Mutating a minibinder against a Sphingomonadales acyltransferase

The target is an acyltransferase from Sphingomonadales, or possibly one domain of it.

Target sequence: MSMPTELSVPKRGLRQRLRYAFQKRFWGLDIDPSAYIALDAYIDRTNPRGIHIASDCYIAMGAIVLSHDMTRGIRPHTRIGKGAVIGARAVIMPGVTVGEYAHVMPGAVVLRDVPEGGRVAGNPAKILAEDS

Starting binder: PSPEYIRALKRRGRRLYREARRLAPGHMKKGLEEVFDLAMEAINSDSEDNLREAILVLRFMVRHFSQ

Predicted starting complex, target first:
Amino acid sequence: MSMPTELSVPKRGLRQRLRYAFQKRFWGLDIDPSAYIALDAYIDRTNPRGIHIASDCYIAMGAIVLSHDMTRGIRPHTRIGKGAVIGARAVIMPGVTVGEYAHVMPGAVVLRDVPEGGRVAGNPAKILAEDS
Amino acid sequence: PSPEYIRALKRRGRRLYREARRLAPGHMKKGLEEVFDLAMEAINSDSEDNLREAILVLRFMVRHFSQ
Repeated sequence: MSMPTELSVPKRGLRQRLRYAFQKRFWGLDIDPSAYIALDAYIDRTNPRGIHIASDCYIAMGAIVLSHDMTRGIRPHTRIGKGAVIGARAVIMPGVTVGEYAHVMPGAVVLRDVPEGGRVAGNPAKILAEDS
Repeated sequence: PSPEYIRALKRRGRRLYREARRLAPGHMKKGLEEVFDLAMEAINSDSEDNLREAILVLRFMVRHFSQ
């Protein structure tokens, strides 16, 4: 057995268990328990059924994940794929799908889907690297 | 952190816990039992990080239910 990987998805500490329970039970968000969400990240609670955060995601300090579009009155679904990294103070606009293992660089404002493994930066965010 | 600081956080956490439970709408209380149980476990843990998380969660709920 590979020593670190299964054992390095740790028993969640009490702080993480509380945070997850709050997000799931109070706000009704679809967040996998393995996701790391910084305390001061904002996960949009206006349309909680529109939030989908998959396993092993990292959502850094000050990031904003939105799931409502007040100008159109729609309830889009915003999806953060397995293993994706949402950098500090990045903004994920409503209805965006961030692909698995994608990397949204700090400060990026993401208006369009990010492909699997894609790296994006800037406002509006643009793809930095070619698929290889 | 000093023992006095931890005790102060515990007192604040317990106060917020009681208030949040009192204010929570009846239809939400059963669904929130896990949150309340984990918050109290955090308050009893002597960990500054756990205590601060519990306080933040409970304070948010008190503010929310008070509107």

Nothing here is measured in a laboratory: all structures and effects on binding are computed predictions.

Problem 1. The starting binder is the first reference, the design to beat. How does it respond to Pro25Ala+Phe65Met, in a loop and helix 3 respectively?

Solution. The variant ranks better and becomes the reference. Binder Met65 packs against target Phe26 as the phenylalanine did, so a flexible nonpolar chain can fill that role. Binder position 25 has no stable target contact in either form, and binder Val35 loses target Phe22. These contacts do not explain the gain.

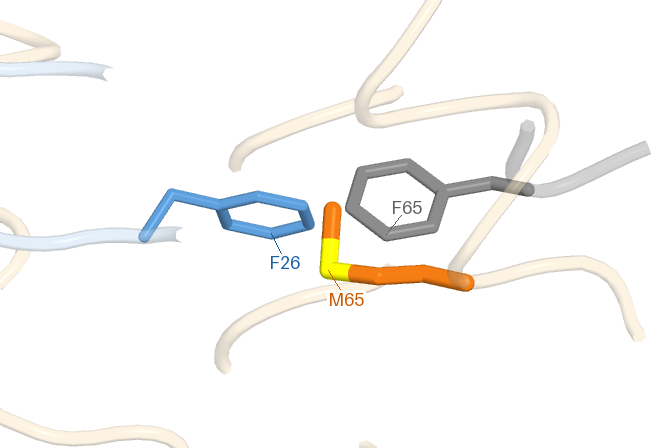
Phe65Met beside target Phe26, with the old side chain gray, the new one orange and the target residue blue. These views use one predicted model apiece and draw its polar contacts as dashes; the discussion ignores those that don't recur across predictions.

Problem 2. What follows from Gly31Glu+Met40Gln, both in helix 2?

Solution. The predicted effect is negative. Binder position 31 only grazes target Arg25 before and after, and position 40 has no lasting target contact. The cost may lie within the binder, since the interface offers no clear cause.

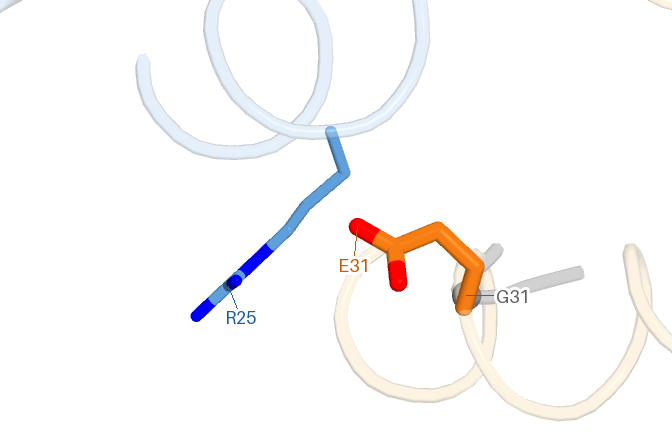
Gly31Glu with target Arg25.

Problem 3. How does Leu32Met+Leu56Gly, in helices 2 and 3, compare with the reference?

Solution. It ranks about the same and is not kept. Binder Leu32 rests against target Arg25 and Phe26, whereas methionine retains only Phe26. Glycine removes the faint contact of binder Leu56 with target Arg19. Neither lost contact seems essential.

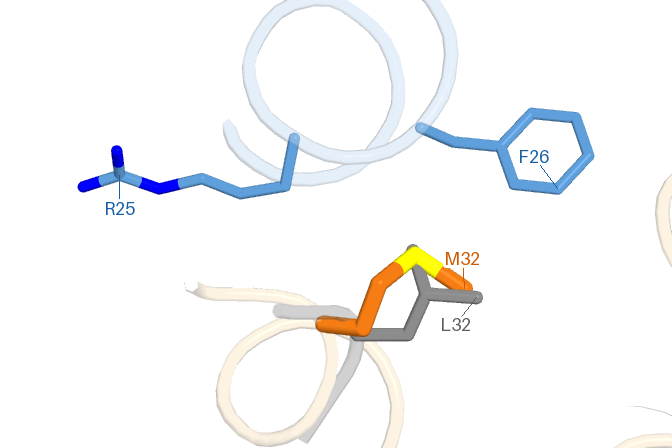
Leu32Met with target Arg25 and Phe26.

Problem 4. What is the effect of Lys29Asp+Asn50Asp, in a loop and helix 3?

Solution. The calculation disfavors it. Binder position 29 trades packing on target Phe26 for a salt bridge to target Arg25, while position 50 stays against target Leu14. Binder Glu34 loses its own bridge to that arginine, Val35 loses its packing there, and Asp49 leaves target Arg15. The new loop aspartate may compete for a partner that is already well used.

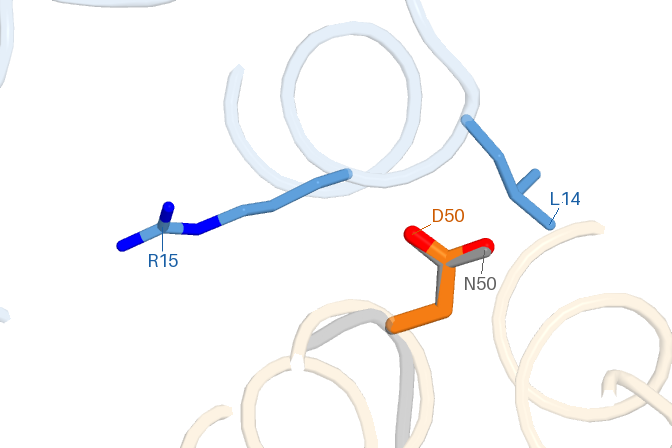
Asn50Asp with target Leu14 and Arg15, the old binder overlaid on the new pose.

Problem 5. Where does Leu32Met+His64Lys, in helices 2 and 3, rank?

Solution. It is about level with the reference, which stays. Binder Met32 again keeps only target Phe26, and Lys64 lies against target Phe26 and Trp27 as histidine did. Binder Lys29 gains a hydrogen bond to the backbone of target Phe26, and Val35 regains target Phe22, without a net predicted benefit.

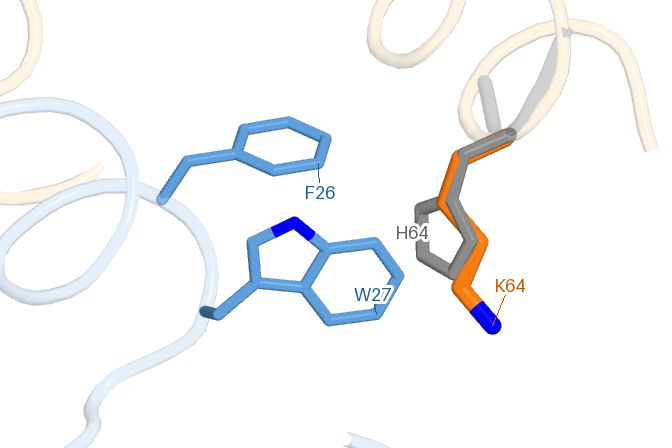
His64Lys with target Phe26 and Trp27, the old binder overlaid on the new pose.

Problem 6. What does Gly31Glu+Phe60Ala, in helices 2 and 3, do?

Solution. This pair is computed to be favorable and becomes the reference. Binder Phe60 packs against target Phe22, Trp27 and Arg45, while alanine merely brushes Phe22. Binder position 31 remains marginal to target Arg25. Because Gly31Glu was part of the disfavored pair in round 2, removing an awkwardly fitting ring is a plausible explanation, though neither mutation is tested alone.

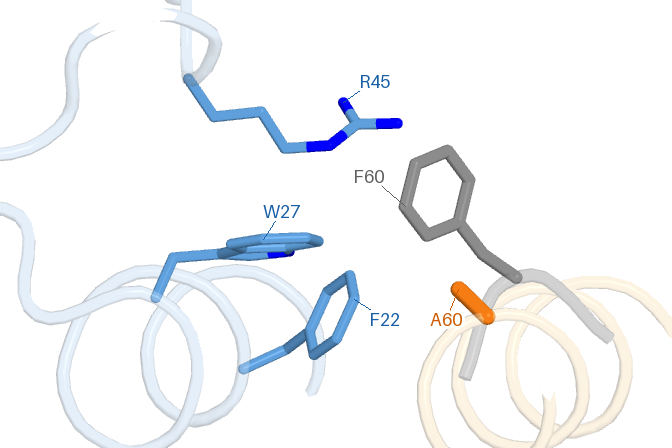
Phe60Ala with target Phe22, Trp27 and Arg45.

Problem 7. How does Ala54Leu+Met61Lys, both in helix 3, fare?

Solution. It ranks far worse, and the binder cannot be placed reliably. In the reference, binder Ala54 just reaches target Leu18, and Met61 packs against target Phe22 and Phe26. Leucine may crowd a tight space, while lysine would bring a charge into a nonpolar patch.

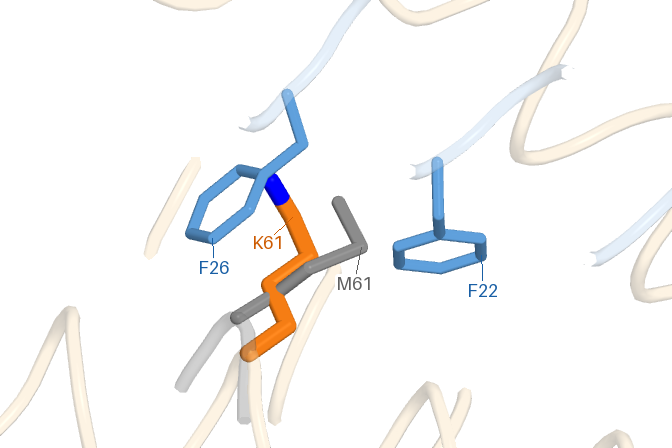
Met61Lys with target Phe22 and Phe26.

Problem 8. What is predicted for Ala39Val+Ala54Met, in helices 2 and 3?

Solution. The effect is strongly negative. Both binder alanines lightly touch target Leu18; Met54 does no more, and Val39 loses the contact. Although binder Ala60 settles against target Phe22, Leu32 loses target Arg25, and Glu34 and Val35 lose target Ala21. Added bulk may disturb how the helices sit together.

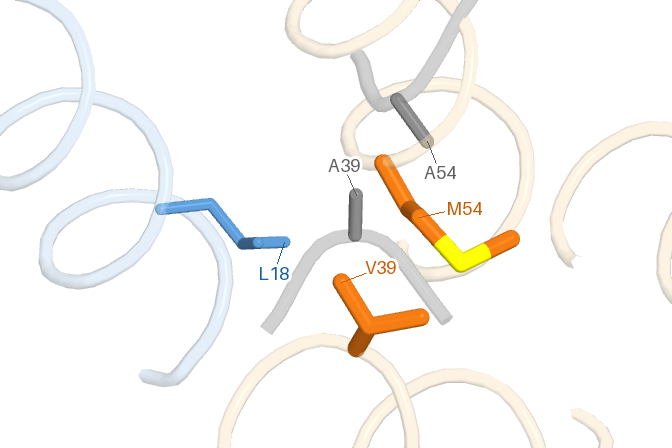
Ala39Val+Ala54Met with target Leu18.

Problem 9. How does the calculation treat Glu31Gln+Asn50Asp, in helices 2 and 3?

Solution. The predicted effect is roughly neutral, so the reference stands. Binder Gln31 turns a glancing contact with target Arg25 into a hydrogen bond to its backbone. Binder position 50 keeps target Leu14, but Glu53 loses its salt bridge to target Arg15. Gain and loss may cancel.

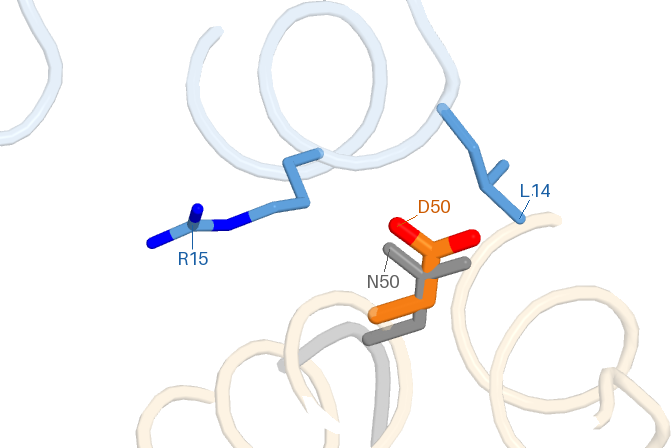
Asn50Asp with target Leu14 and Arg15.

Problem 10. What happens with Asp49His+Glu53Arg, both in helix 3?

Solution. It is heavily disfavored by the calculation. In the reference, both binder acids form salt bridges to target Arg15, and Glu53 also pairs with target Arg19. In the variant the pose shifts: binder His49 has no stable partner, Leu32 loses target Arg25, and Arg53 lies against target Ser34 and Tyr36, hydrogen bonding to the serine backbone. Lost attraction and new repulsion probably displace the binder from the arginines.

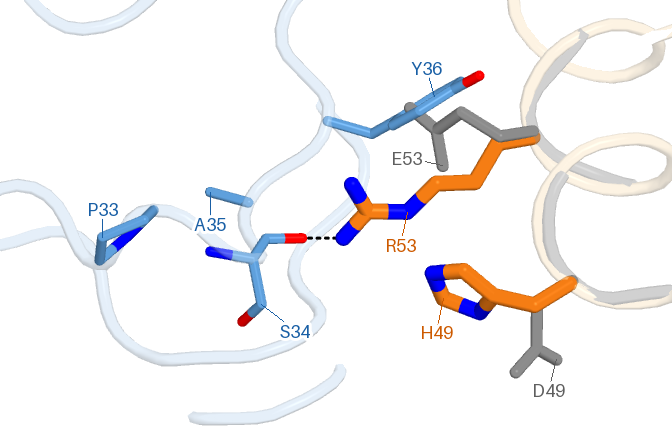
Asp49His+Glu53Arg with target Pro33, Ser34, Ala35 and Tyr36, the old binder overlaid on the new pose.

Problem 11. Where does Glu34Tyr+His64Met, in helices 2 and 3, land?

Solution. The variant ranks worse. Binder Tyr34 keeps the packing on target Ala21 but cannot replace the salt bridge to target Arg25. Binder Met64 preserves contact with target Phe26 and Trp27. The missing charge pair is the likelier cost, despite a new backbone hydrogen bond from binder Glu31 to target Arg25.

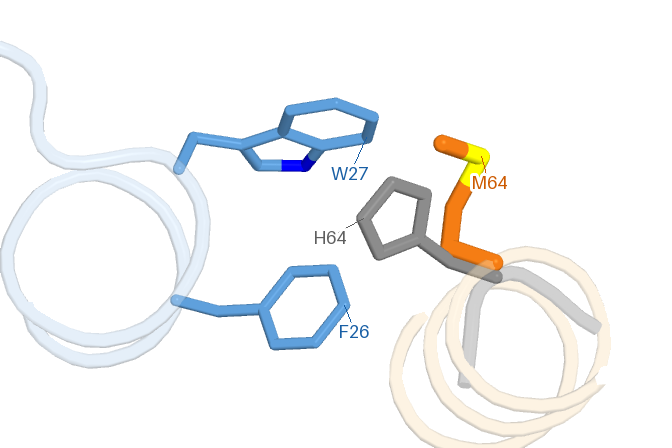
His64Met with target Phe26 and Trp27.

Problem 12. What comes of Ala39Leu+Glu41His, both in helix 2?

Solution. The pair is computed to be very unfavorable, with no dependable bound arrangement. In the reference, binder Ala39 skims target Leu18, while Glu41 packs against target Leu14 and pairs with target Arg17. Histidine removes the negative charge, and leucine may cause the crowding suspected in round 8.

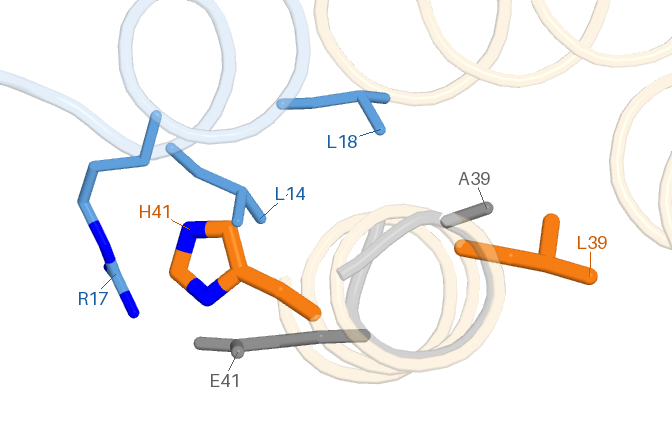
Ala39Leu+Glu41His with target Leu14, Arg17 and Leu18, the variant overlaid on the reference pose.

Problem 13. How does Leu32Ile+Leu38Phe, both in helix 2, compare?

Solution. The ranking hardly moves, and the reference is retained. Binder Phe38 keeps leucine's contacts with target Leu14, Arg17 and Leu18 and adds Ala21. Binder Ile32 holds target Phe26 but gives up Arg25, which binder Glu31 now packs against; Val35 also picks up target Phe22. Both sites appear to tolerate other hydrophobic shapes.

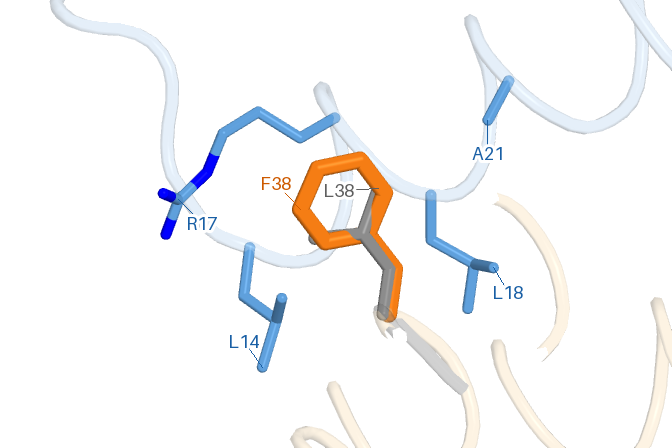
Leu38Phe with target Leu14, Arg17, Leu18 and Ala21.

Problem 14. What is the result of Leu38Gln+Ala60Arg, in helices 2 and 3?

Solution. The predicted effect is large and negative. Binder Gln38 retains target Leu18 but loses Leu14 and Arg17. Binder Arg60 packs more fully on target Phe22 than alanine does, yet brings its positive charge close to target Arg19. Reduced nonpolar packing and repulsion could both contribute.

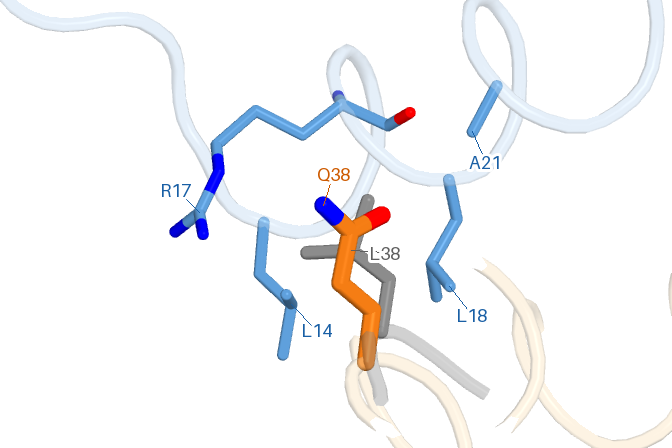
Leu38Gln with target Leu14, Arg17, Leu18 and Ala21.

Problem 15. How does the binder respond to Glu53Asp+Met61Asn, both in helix 3?

Solution. It ranks much worse, and its placement is uncertain. Aspartate keeps the charge of binder Glu53 but may be too short to bridge target Arg15 and Arg19 while covering Leu18. Small, polar asparagine is probably a poor substitute for binder Met61 against target Phe22 and Phe26.

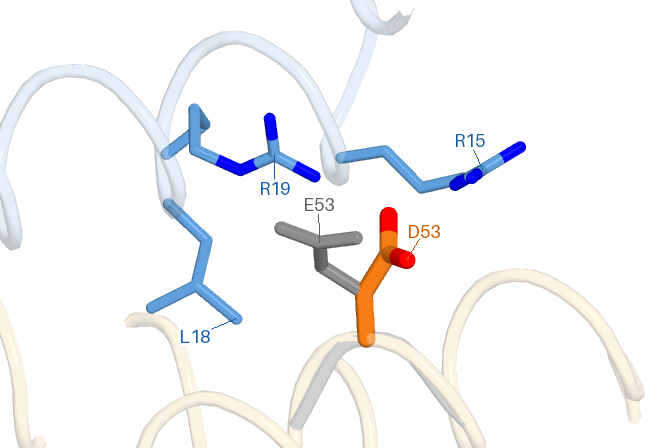
Glu53Asp with target Arg15, Leu18 and Arg19, the variant overlaid on the reference pose.

Problem 16. What does Glu41Met+Asn50Trp, in helices 2 and 3, bring?

Solution. The calculation disfavors this pair. Both binder positions still contact target Leu14, and Trp50 adds target Arg15, but Met41 forfeits the salt bridge to target Arg17. That loss, or the bulk of tryptophan, may outweigh the extra packing.

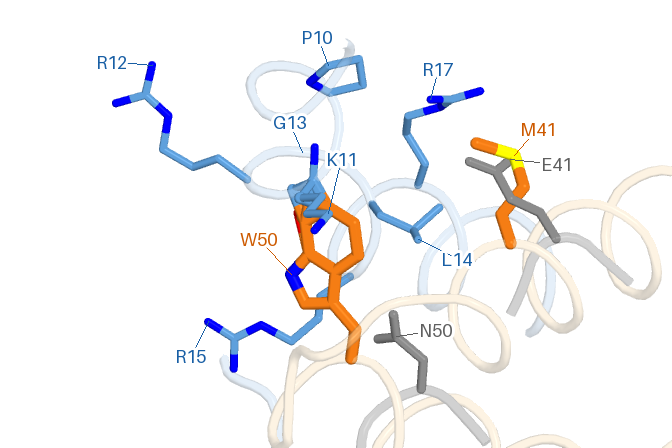
Glu41Met+Asn50Trp with target residues including Leu14, Arg15 and Arg17.

Problem 17. Where does Glu41Asp+Ala54Lys, in helices 2 and 3, rank?

Solution. It ranks far worse and yields no trustworthy pose. Shortening binder Glu41 may compromise its reach to target Leu14 and Arg17. Binder Lys54 puts bulk and charge where alanine sat at the edge of target Leu18, echoing the larger side chains of rounds 7 and 8.

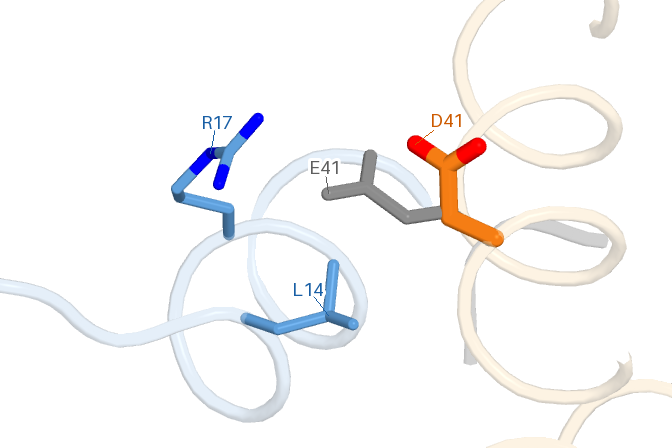
Glu41Asp with target Leu14 and Arg17, the variant overlaid on the reference pose.

Problem 18. What does Leu32Met+Leu56Gly, in helices 2 and 3, do to the current reference?

Solution. It is favored by the calculation and becomes the reference. Binder Met32 keeps target Phe26 and releases Arg25, while position 56 has no stable target contact before or after. Binder Glu31 gains packing on target Arg25 and Val35 on target Phe22, although Glu53 loses its bridge to target Arg15. The same pair was neutral in round 3, before Gly31Glu+Phe60Ala, which suggests that its value depends on the neighboring residues.

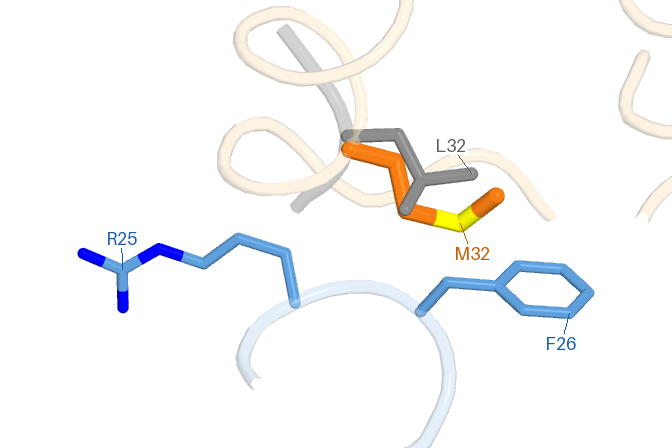
Leu32Met with target Arg25 and Phe26.

Problem 19. How does Val35Tyr+Asp49Trp, in helices 2 and 3, fare?

Solution. It is computed to be highly unfavorable. Binder Tyr35 keeps target Ala21 and Phe22 but exchanges Arg25 for Leu18, and binder Glu34 loses target Ala21. Binder Trp49 still lies against target Arg15, without the salt bridge. Crowding and the lost charge pair are both plausible causes.

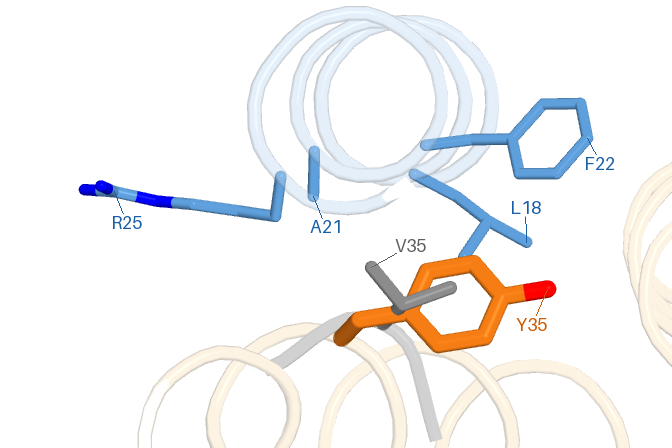
Val35Tyr with target Leu18, Ala21, Phe22 and Arg25.

The best design is the reference from round 18, carrying Pro25Ala+Gly31Glu+Leu32Met+Leu56Gly+Phe60Ala+Phe65Met. It ranks far better than the start, and its interface is predicted with confidence.

Final binder: PSPEYIRALKRRGRRLYREARRLAAGHMKKEMEEVFDLAMEAINSDSEDNLREAIGVLRAMVRHMSQ

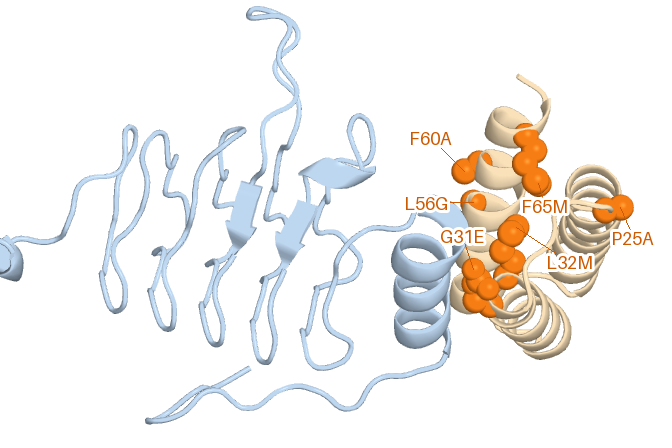
The whole final complex, with the target pale blue, the binder pale orange and side chains that differ from the start as orange spheres.

Against this target, the predictions favor a nonpolar binder face with acids alongside it, though paired mutations leave each individual preference an inference. Binder Val35, Leu38, Ala42 and Val57 cover the helical strip of target Leu14, Leu18, Ala21 and Phe22, with binder Asn50 also on that first leucine. Binder Met32, Met61, His64 and Met65 gather around target Phe26. Hydrophobic alternatives appear acceptable at binder positions 32 and 38, whereas variants with polar residues at 38 or 61 rank far worse.

For the target's arginines, the predictions favor keeping the binder's acids: Glu34 for target Arg25, Asp49 for target Arg15 and Glu53 for target Arg19. Binder Glu41 also seems worth keeping against target Leu14, although its bridge to target Arg17 is absent from the final model. They favor small side chains at binder positions 39, 54 and 60, and compact valine at 35. The changes they disfavor are enlarging those residues, removing or shortening those acids, and placing positive charge near target Arg15 and Arg19.